# Fitting a minibinder to an archaeal ribonuclease P protein

A protein surface that mixes oily side chains, charges and exposed backbone poses an awkward chemical problem. Covering the oily parts is favorable, but every polar group that loses its water needs a new partner. Our target, ribonuclease P protein component 1 from Archaea, presents such a surface to a 91-residue helical minibinder. All structures and binding outcomes here are computed predictions, not measurements.

Target sequence: MISEKNIVQHELIGLEVEVLECTDASKKGLQGTVIDETQSTLILSDTKGESKRIPKAECTFRFSLKGDKIYVLGTLLVGRSADRTKKRLKKW

Starting binder: SDREKLKRILRKNGYELSDEVLEEILNVVREYGDPREQEERAKEVFKRHGDKDKDLLNFALLVAQAILEGVSDKNLERIANAALEAMRERQ

Folding the sequences together gives this model.
């Protein structure tokens, strides 16, 4: 069953991704498809079919699906999707 | 202030948004943790204020995310420049 709270995890896997900036300059400009995700990393399959492990918190990403593009600071992607689905307006 | 910083970065790159829109964009980022939901809510803000520039929307959201996460001014400039370059390549 798909709910809006759970879509974020599934929507990252399979999306096209570009690393727009990274503290590790060798990661800048990497492109590919997201094939897996951990709490702190994205795993992408690059244009040559090689798997790359990208640290979320150190990078900025552009994700694409069917022409829709989302620009995201990777810090926001750290952790499990349940931890990312909602910020509280109050301090509870 | 976060709003003044966001406004300054937008202006440096040729964009202008009212203080009301800037504050609403910041509040979207504060309220929603999911970047896709942030985008949808920001589209509603832009629509209410007659703004249709999707690149401006994406740029303002990304910069707002970085400001609120405490990204240094140096790194914020790097992030902003990379995003603008990526947006212009679509052209």
């Amino acid at each position: 069953m798909i709910s809006e709270k759970n879509i974020v995890q599934h929507e990252l896997i399979g999306l096209e991704v570009e690393v727009l900036e990274c503290t590790d300059a060798s990661k800048k400009g990497l492109q590919g498809t997201v094939i897996d995700e951990t709490q702190s990393t994205l795993i992408l399959s690059d244009t040559k079919g090689e798997s790359k492990r990208i640290p979320k918190a150190e990078c900025t990403f552009r994700f694409s699906l069917k022409g829709d593009k989302i620009y995201v600071l990777g810090t926001l992607l750290v952790g499990r999707s349940a931890d990312r689905t909602k910020k509280r307006l109050k301090k509870w | 202030s976060d709003r003044e910083k966001l406004k300054r970065i937008l202006r440096k790159n040729g964009y202008e948004l009212s203080d009301e829109v800037l504050e609403e964009i910041l509040n979207v980022v504060r309220e929603y943790g999911d970047p896709r939901e942030q985008e949808e809510r920001a589209k509603e803000v832009f629509k209410r204020h007659g703004d249709k520039d999707k690149d401006l929307l994406n740029f303002a959201l990304l910069v707002a995310q970085a400001i609120l996460e405490g990204v240094s001014d140096k790194n914020l400039e790097r992030i902003a420049n990379a995003a603008l370059e990526a947006m212009r390549e679509r052209q």

Each step changes the binder and is compared with the working design, the best version so far. Changes carry forward only when they improve on it.

## Step 1: Glu69Tyr

Glu69, on the binder's fourth helix, lies against the target's Leu73, Thr75 and Leu76. Replacing it with tyrosine is expected to help greatly, and this becomes the working design.

Tyrosine has the same neighbors, but an aromatic ring probably suits their largely nonpolar surface better than a carboxylate does. Elsewhere, binder Pro35 gains contact with target Leu76, and binder Ile79 with target Thr60.

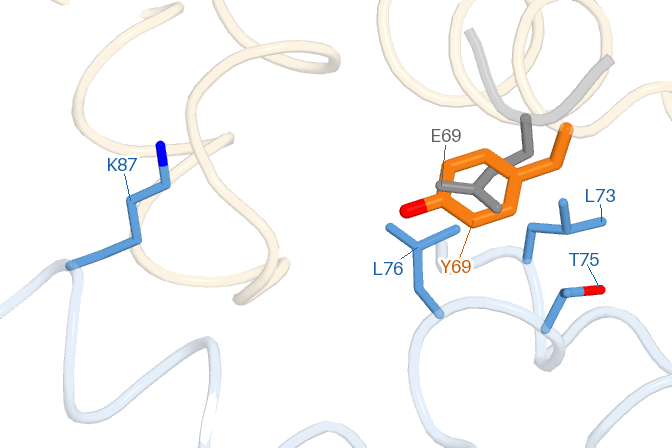
Glu69Tyr, with the old side chain in gray, the new one in orange, and target Leu73, Thr75, Leu76 and Lys87 in blue. Here and below, any dashes link polar atoms that lie close in one sampled model; the text follows the consensus of the predictions, so the two can differ.

## Step 2: Arg36Gln

Arg36, on the binder's third helix, rests against target Glu11 and forms a salt bridge with it. Glutamine here is expected to hurt badly, so arginine stays.

The variant cannot be placed reliably on the target. Plausibly, glutamine gives up the charge pairing without offering much nonpolar surface in return.

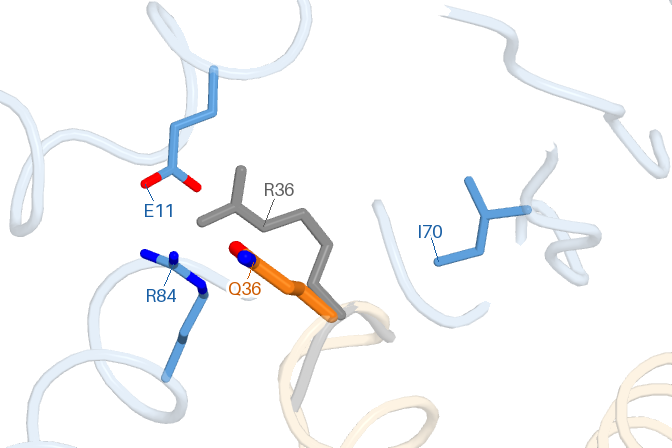
Arg36Gln laid onto the earlier design's pose, with target Glu11, Ile70 and Arg84.

## Step 3: Tyr69Pro and Ala82Lys

Binder Tyr69 covers target Leu73, Thr75 and Leu76, while Ala82, on the fifth helix, meets target Leu20. Substituting proline and lysine, respectively, is expected to hurt severely, and neither is kept.

No dependable binding arrangement emerges. Proline may disrupt the helix, and lysine may crowd a space suited to alanine, but their effects cannot be separated.

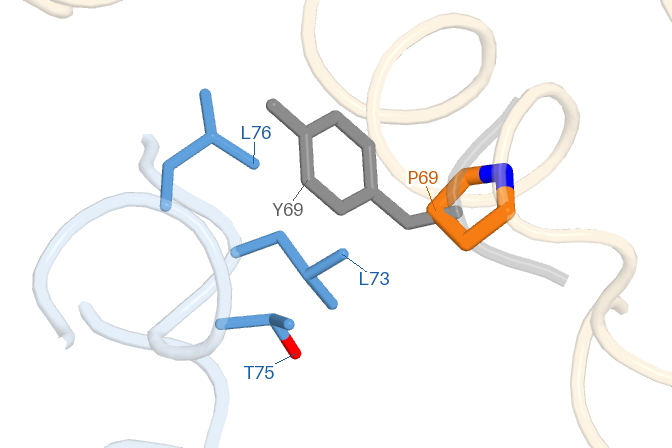
Tyr69Pro laid onto the earlier design's pose, with target Leu73, Thr75 and Leu76.

## Step 4: Asp34Leu and Arg90Ile

Asp34, in a binder loop, pairs with target Arg84 but also sits near the like charge of target Glu11. Arg90, on the fifth helix, contacts target Lys69. Making both hydrophobic is expected to make little difference, and the working design stands.

Leu34 only grazes target Val8, and Ile90 has no lasting partner. Losing an attraction and a repulsion together may roughly balance out.

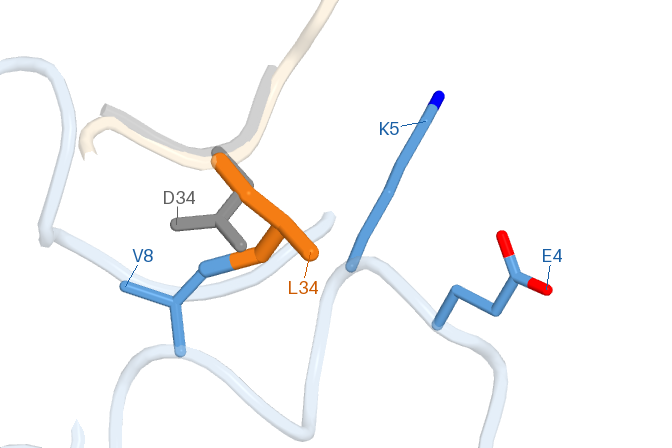
Asp34Leu with target Glu4, Lys5 and Val8, the old binder laid onto the new pose.

## Step 5: Asp34Tyr and Arg41Gln

The same aspartate, near target Glu11 and Arg84, now becomes tyrosine. Arg41, a third-helix residue without a consistent target contact, becomes glutamine. Predicted binding stays about level, so neither is adopted.

Tyr34 leans on target Val8 and Arg80, while binder Ile79 leaves target Thr60. The new contacts may simply offset those lost.

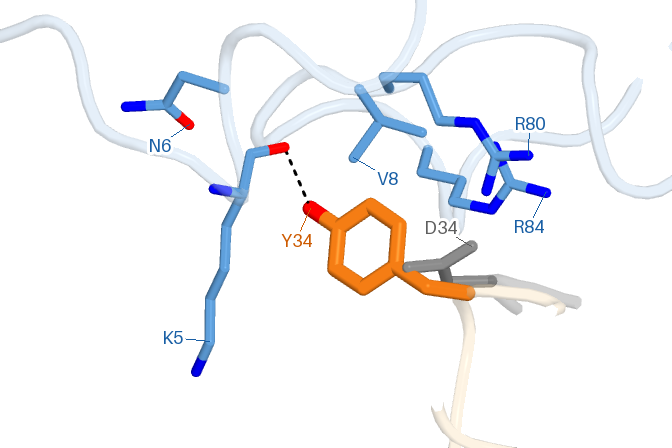
Asp34Tyr with target Lys5, Asn6, Val8, Arg80 and Arg84.

## Step 6: Tyr32Ile

Tyr32, in a binder loop, just brushes target Lys87. Isoleucine is expected neither to help nor to hurt, and tyrosine remains.

The new side chain makes similarly faint contact with target Arg88, suggesting that neither residue contributes much in this arrangement.

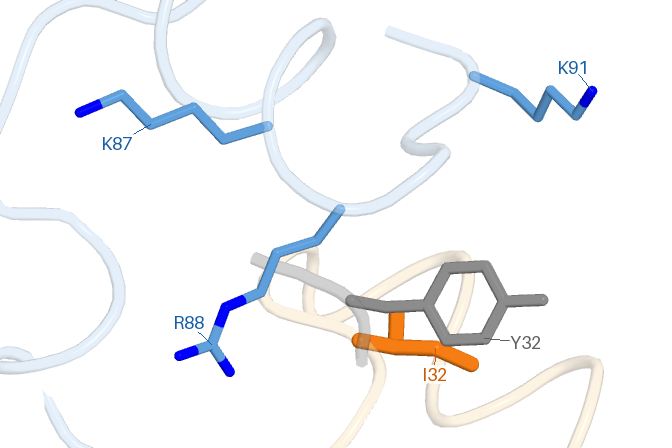
Tyr32Ile with target Lys87, Arg88 and Lys91.

## Step 7: Gln65Ser

Gln65, on the binder's fourth helix, lies against target Leu73 and Leu76 and hydrogen-bonds to the Leu73 backbone. Shortening it to serine is expected to hurt greatly, so glutamine is retained.

Serine still touches Leu73 but appears too short to make the bond. The binder also loses the contacts of Arg36, Val71 and Ile79 with target Glu11 (the salt bridge), Leu73 and Thr60, respectively. A bond to the target's backbone may help hold the wider interface in position.

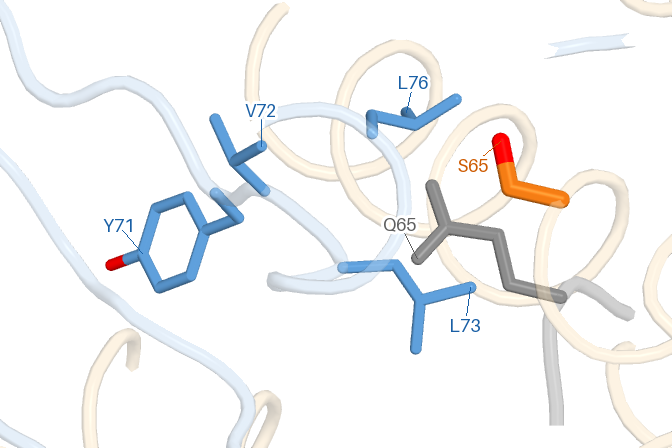
Gln65Ser with target Tyr71, Val72, Leu73 and Leu76.

## Step 8: Arg41Ile and Tyr69Arg

Binder Arg41, which has no regular target partner, becomes isoleucine, and Tyr69, over target Leu73, Thr75 and Leu76, becomes arginine. The pair is expected to hurt substantially and is dropped.

Ile41 finds no partner either. Arg69 reaches the leucines but not Thr75, the binder shifts, and its Arg36 loses the salt bridge to target Glu11. Putting a charge on the leucine patch is the likelier cause, though it is not tested alone.

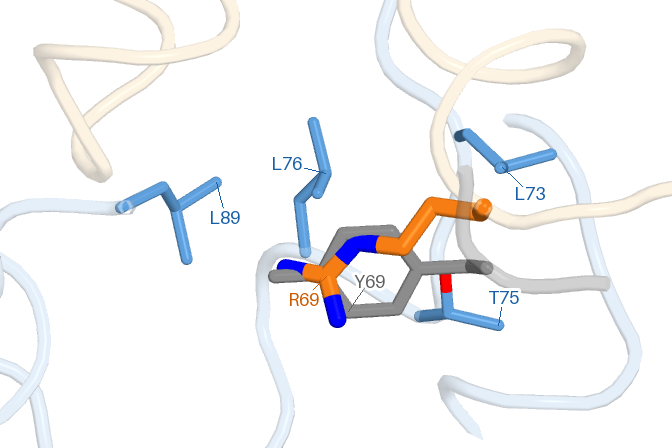
Tyr69Arg with target Leu73, Thr75, Leu76 and Leu89.

## Step 9: Met87Leu

Met87, on the binder's fifth helix, rests on target Tyr71. A swap to leucine is expected to hurt sharply, and methionine stays.

The modelled complex is too uncertain to show new contacts. Both residues are hydrophobic, so shape may be the issue: flexible, unbranched methionine can fit against a ring in ways leucine cannot.

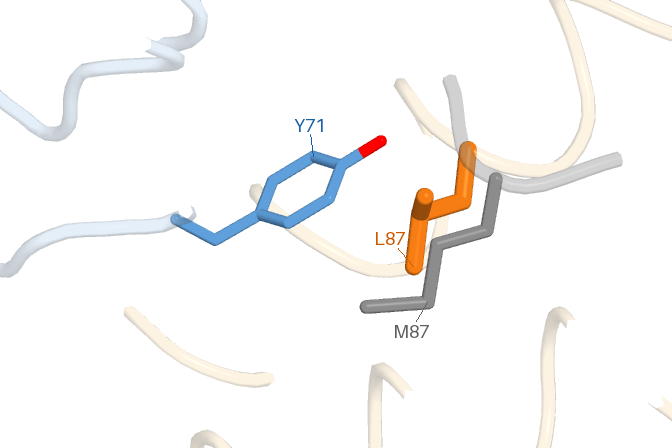
Met87Leu with target Tyr71.

## Step 10: Glu39Tyr and Arg90Ser

Glu39, on the binder's third helix, touches target Ile70, and binder Arg90 touches target Lys69. Tyrosine and serine in their places are expected to help, and both join the working design.

Tyr39 covers target Asp68 and Ile70, while Ser90 hydrogen-bonds to target Arg62. Binder Lys43 and Lys54 gain salt bridges to Asp68, and binder Asn58 bonds to the Lys69 backbone, though binder Pro35 leaves target Leu76. Removing a negative charge near Asp68 may let this region settle closer, but either change could contribute.

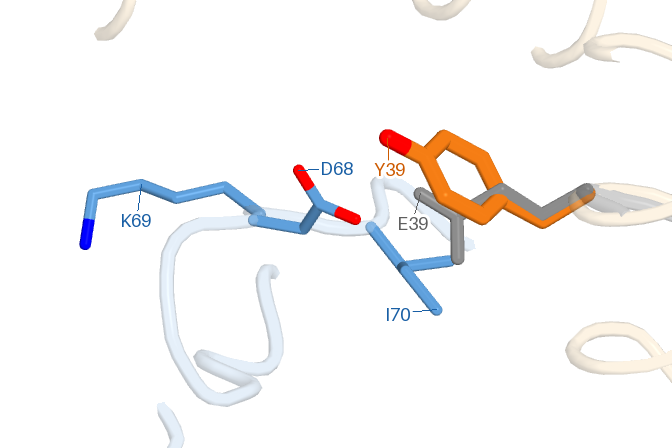
Glu39Tyr with target Asp68, Lys69 and Ile70, the old binder laid onto the new pose.

## Step 11: Arg36Ile and Asn75Arg

Binder Arg36 now hydrogen-bonds to the backbone of target Glu11, and Asn75, on the fifth helix, contacts target Trp92. Changing them to isoleucine and arginine is expected to help. Both are carried forward.

The binder shifts, with Ile36 settling against target His10, Leu65 and Ile70. Arg75 forms a salt bridge with target Glu21 and bonds to the backbone of target Ala57 and Glu58, while binder Asp34 pairs with target Arg80. Unlike glutamine in step 2, isoleucine may replace arginine's polar contact with useful hydrophobic burial, although Arg75 could also account for the gain.

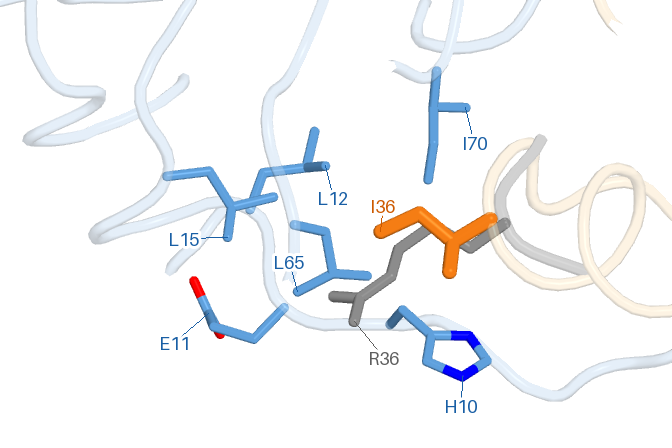
Arg36Ile with target His10, Glu11, Leu12, Leu15, Leu65 and Ile70.

## Step 12: Val29Lys and Tyr32Thr

Val29, on the binder's second helix, bonds through its backbone to target Lys5, and binder Tyr32 now lies against target Asn6. Lysine and threonine here are expected to hurt, and are set aside.

Both merely skim target Arg88, with Thr32 also brushing target Val8. Binder Asp34 and Val71 lose their links to target Arg80 and Leu73. An added positive charge may be unwelcome among these basic target residues, or the missing ring may matter.

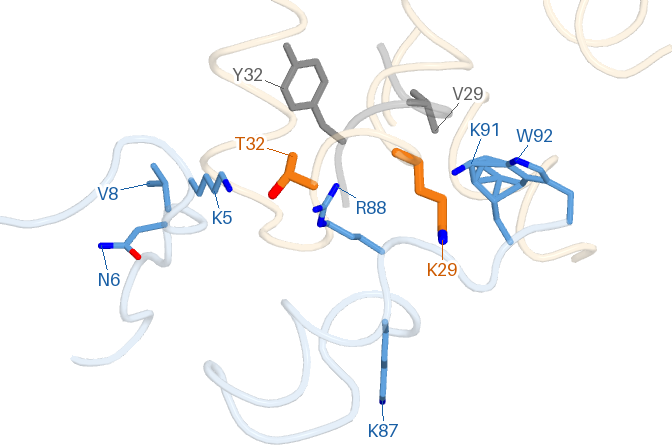
Val29Lys and Tyr32Thr with target Lys5, Asn6, Val8, Lys87, Arg88, Lys91 and Trp92.

## Step 13: Asn58Glu

Asn58, on the binder's fourth helix, touches target Tyr71 and hydrogen-bonds to the backbone there and at target Lys69. With glutamate, binding is expected to be much the same, so asparagine remains.

Glu58 keeps the Tyr71 contact without the hydrogen bonds. The contacts do not explain why that loss costs so little.

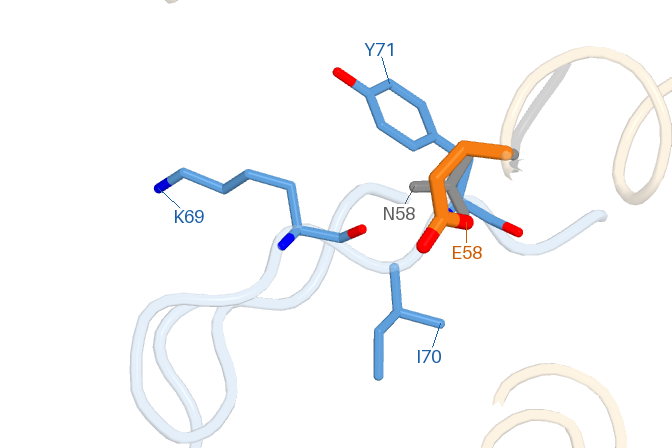
Asn58Glu with target Lys69, Ile70 and Tyr71.

## Step 14: Glu4Asp and Tyr39Ser

Glu4, on the binder's first helix, has no stable target contact. Binder Tyr39 covers target Asp68 and Ile70 and hydrogen-bonds to the former. Shortening them to aspartate and serine is expected to have little effect, and neither is kept.

Asp4 remains unengaged, and Ser39 touches only Ile70. Binder Asn58 loses its bonds to the target backbone, and binder Ala83 leaves target Tyr71. The ring thus looks dispensable, hinting that step 10 owed more to removing glutamate or to changing position 90.

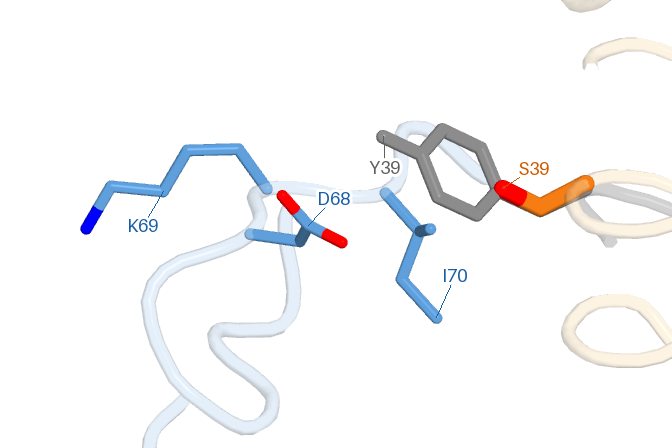
Tyr39Ser with target Asp68, Lys69 and Ile70.

## Step 15: Ile79His and Met87Val

On the binder's fifth helix, Ile79 meets target Glu21 and Met87 meets target Tyr71. Histidine and valine in these positions are expected to hurt heavily, leaving the working design as it is.

His79 contacts target Cys59, Thr60 and Leu73, bonding to Thr60, and Val87 still reaches Tyr71. However, binder Leu62 loses target Tyr71, and binder Tyr69 and Val71 lose target Leu73. Histidine may disturb the central packing, or valine may be another poor substitute for methionine.

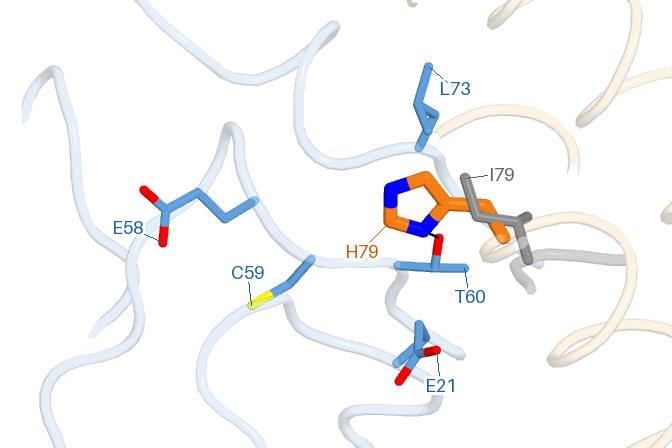
Ile79His with target Glu21, Glu58, Cys59, Thr60 and Leu73.

## Step 16: Val29Leu

Binder Val29, whose backbone bonds to target Lys5, now becomes leucine. The change is expected to be roughly neutral and is not retained.

Leu29 makes no persistent target contact, which suggests that this peripheral hydrogen bond is worth little.

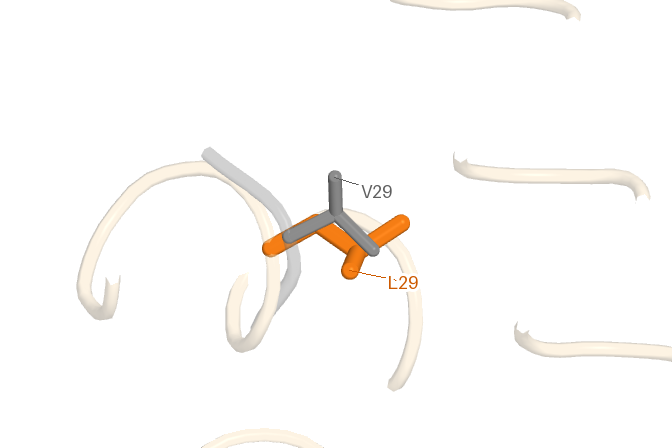
Val29Leu, with no target residue close enough to be drawn.

## Step 17: Arg78Lys and Ala86Gly

On the binder's fifth helix, Arg78 forms a salt bridge with target Glu21, while Ala86 touches target Leu20 and bonds through its backbone to target Arg62. Lysine and glycine are expected to leave binding about where it is, so neither goes forward.

Lys78 only glances off Glu21, and Gly86 keeps just the backbone bond. New contacts from binder Arg75 and Ala82 to target Thr23 and Glu21 may compensate.

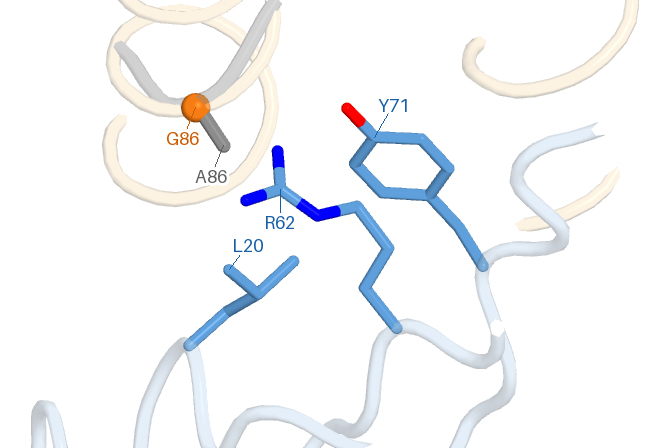
Ala86Gly with target Leu20, Arg62 and Tyr71.

## The resulting design

The best design overall comes from step 11 and carries Arg36Ile, Glu39Tyr, Glu69Tyr, Asn75Arg and Arg90Ser. Together these are expected to help greatly relative to the start, and the interface is predicted with confidence.

Final binder: SDREKLKRILRKNGYELSDEVLEEILNVVREYGDPIEQYERAKEVFKRHGDKDKDLLNFALLVAQAILYGVSDKRLERIANAALEAMRESQ

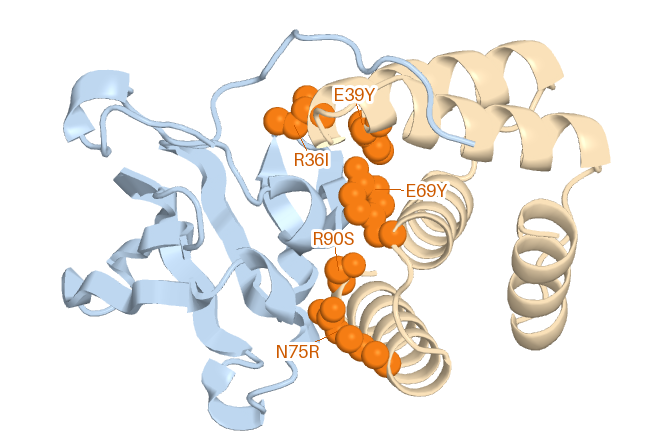
The whole final complex, with the target in pale blue, the binder in pale orange, and side chains that differ from the start as orange spheres.

## What this target wants

The predictions favor a binder that covers the target from Tyr71 to Leu76 with well-fitted, uncharged side chains. Single changes give the clearest guidance: an aromatic ring at binder position 69 for the leucine patch, glutamine at 65 to reach the backbone of target Leu73, and methionine at 87 against target Tyr71. Binder Pro35 and Leu62 also line this region, but are never varied.

Around that center, the evidence comes from paired changes. It favors a hydrophobic residue at binder position 36 together with arginine at 75, near target Glu21. It also favors a neutral residue at 39, beside target Asp68, together with serine at 90. Binder positions 34, 58, 78 and 86 appear tolerant of the substitutions tried.

The predictions argue against shortening binder Gln65, replacing Met87 with leucine, or putting glutamine at 36. Less directly, they discourage charge or proline at 69, lysine at 82, histidine at 79 with valine at 87, and lysine at 29 with threonine at 32. Above all, they favor preserving the close fit over target Tyr71 and Leu73.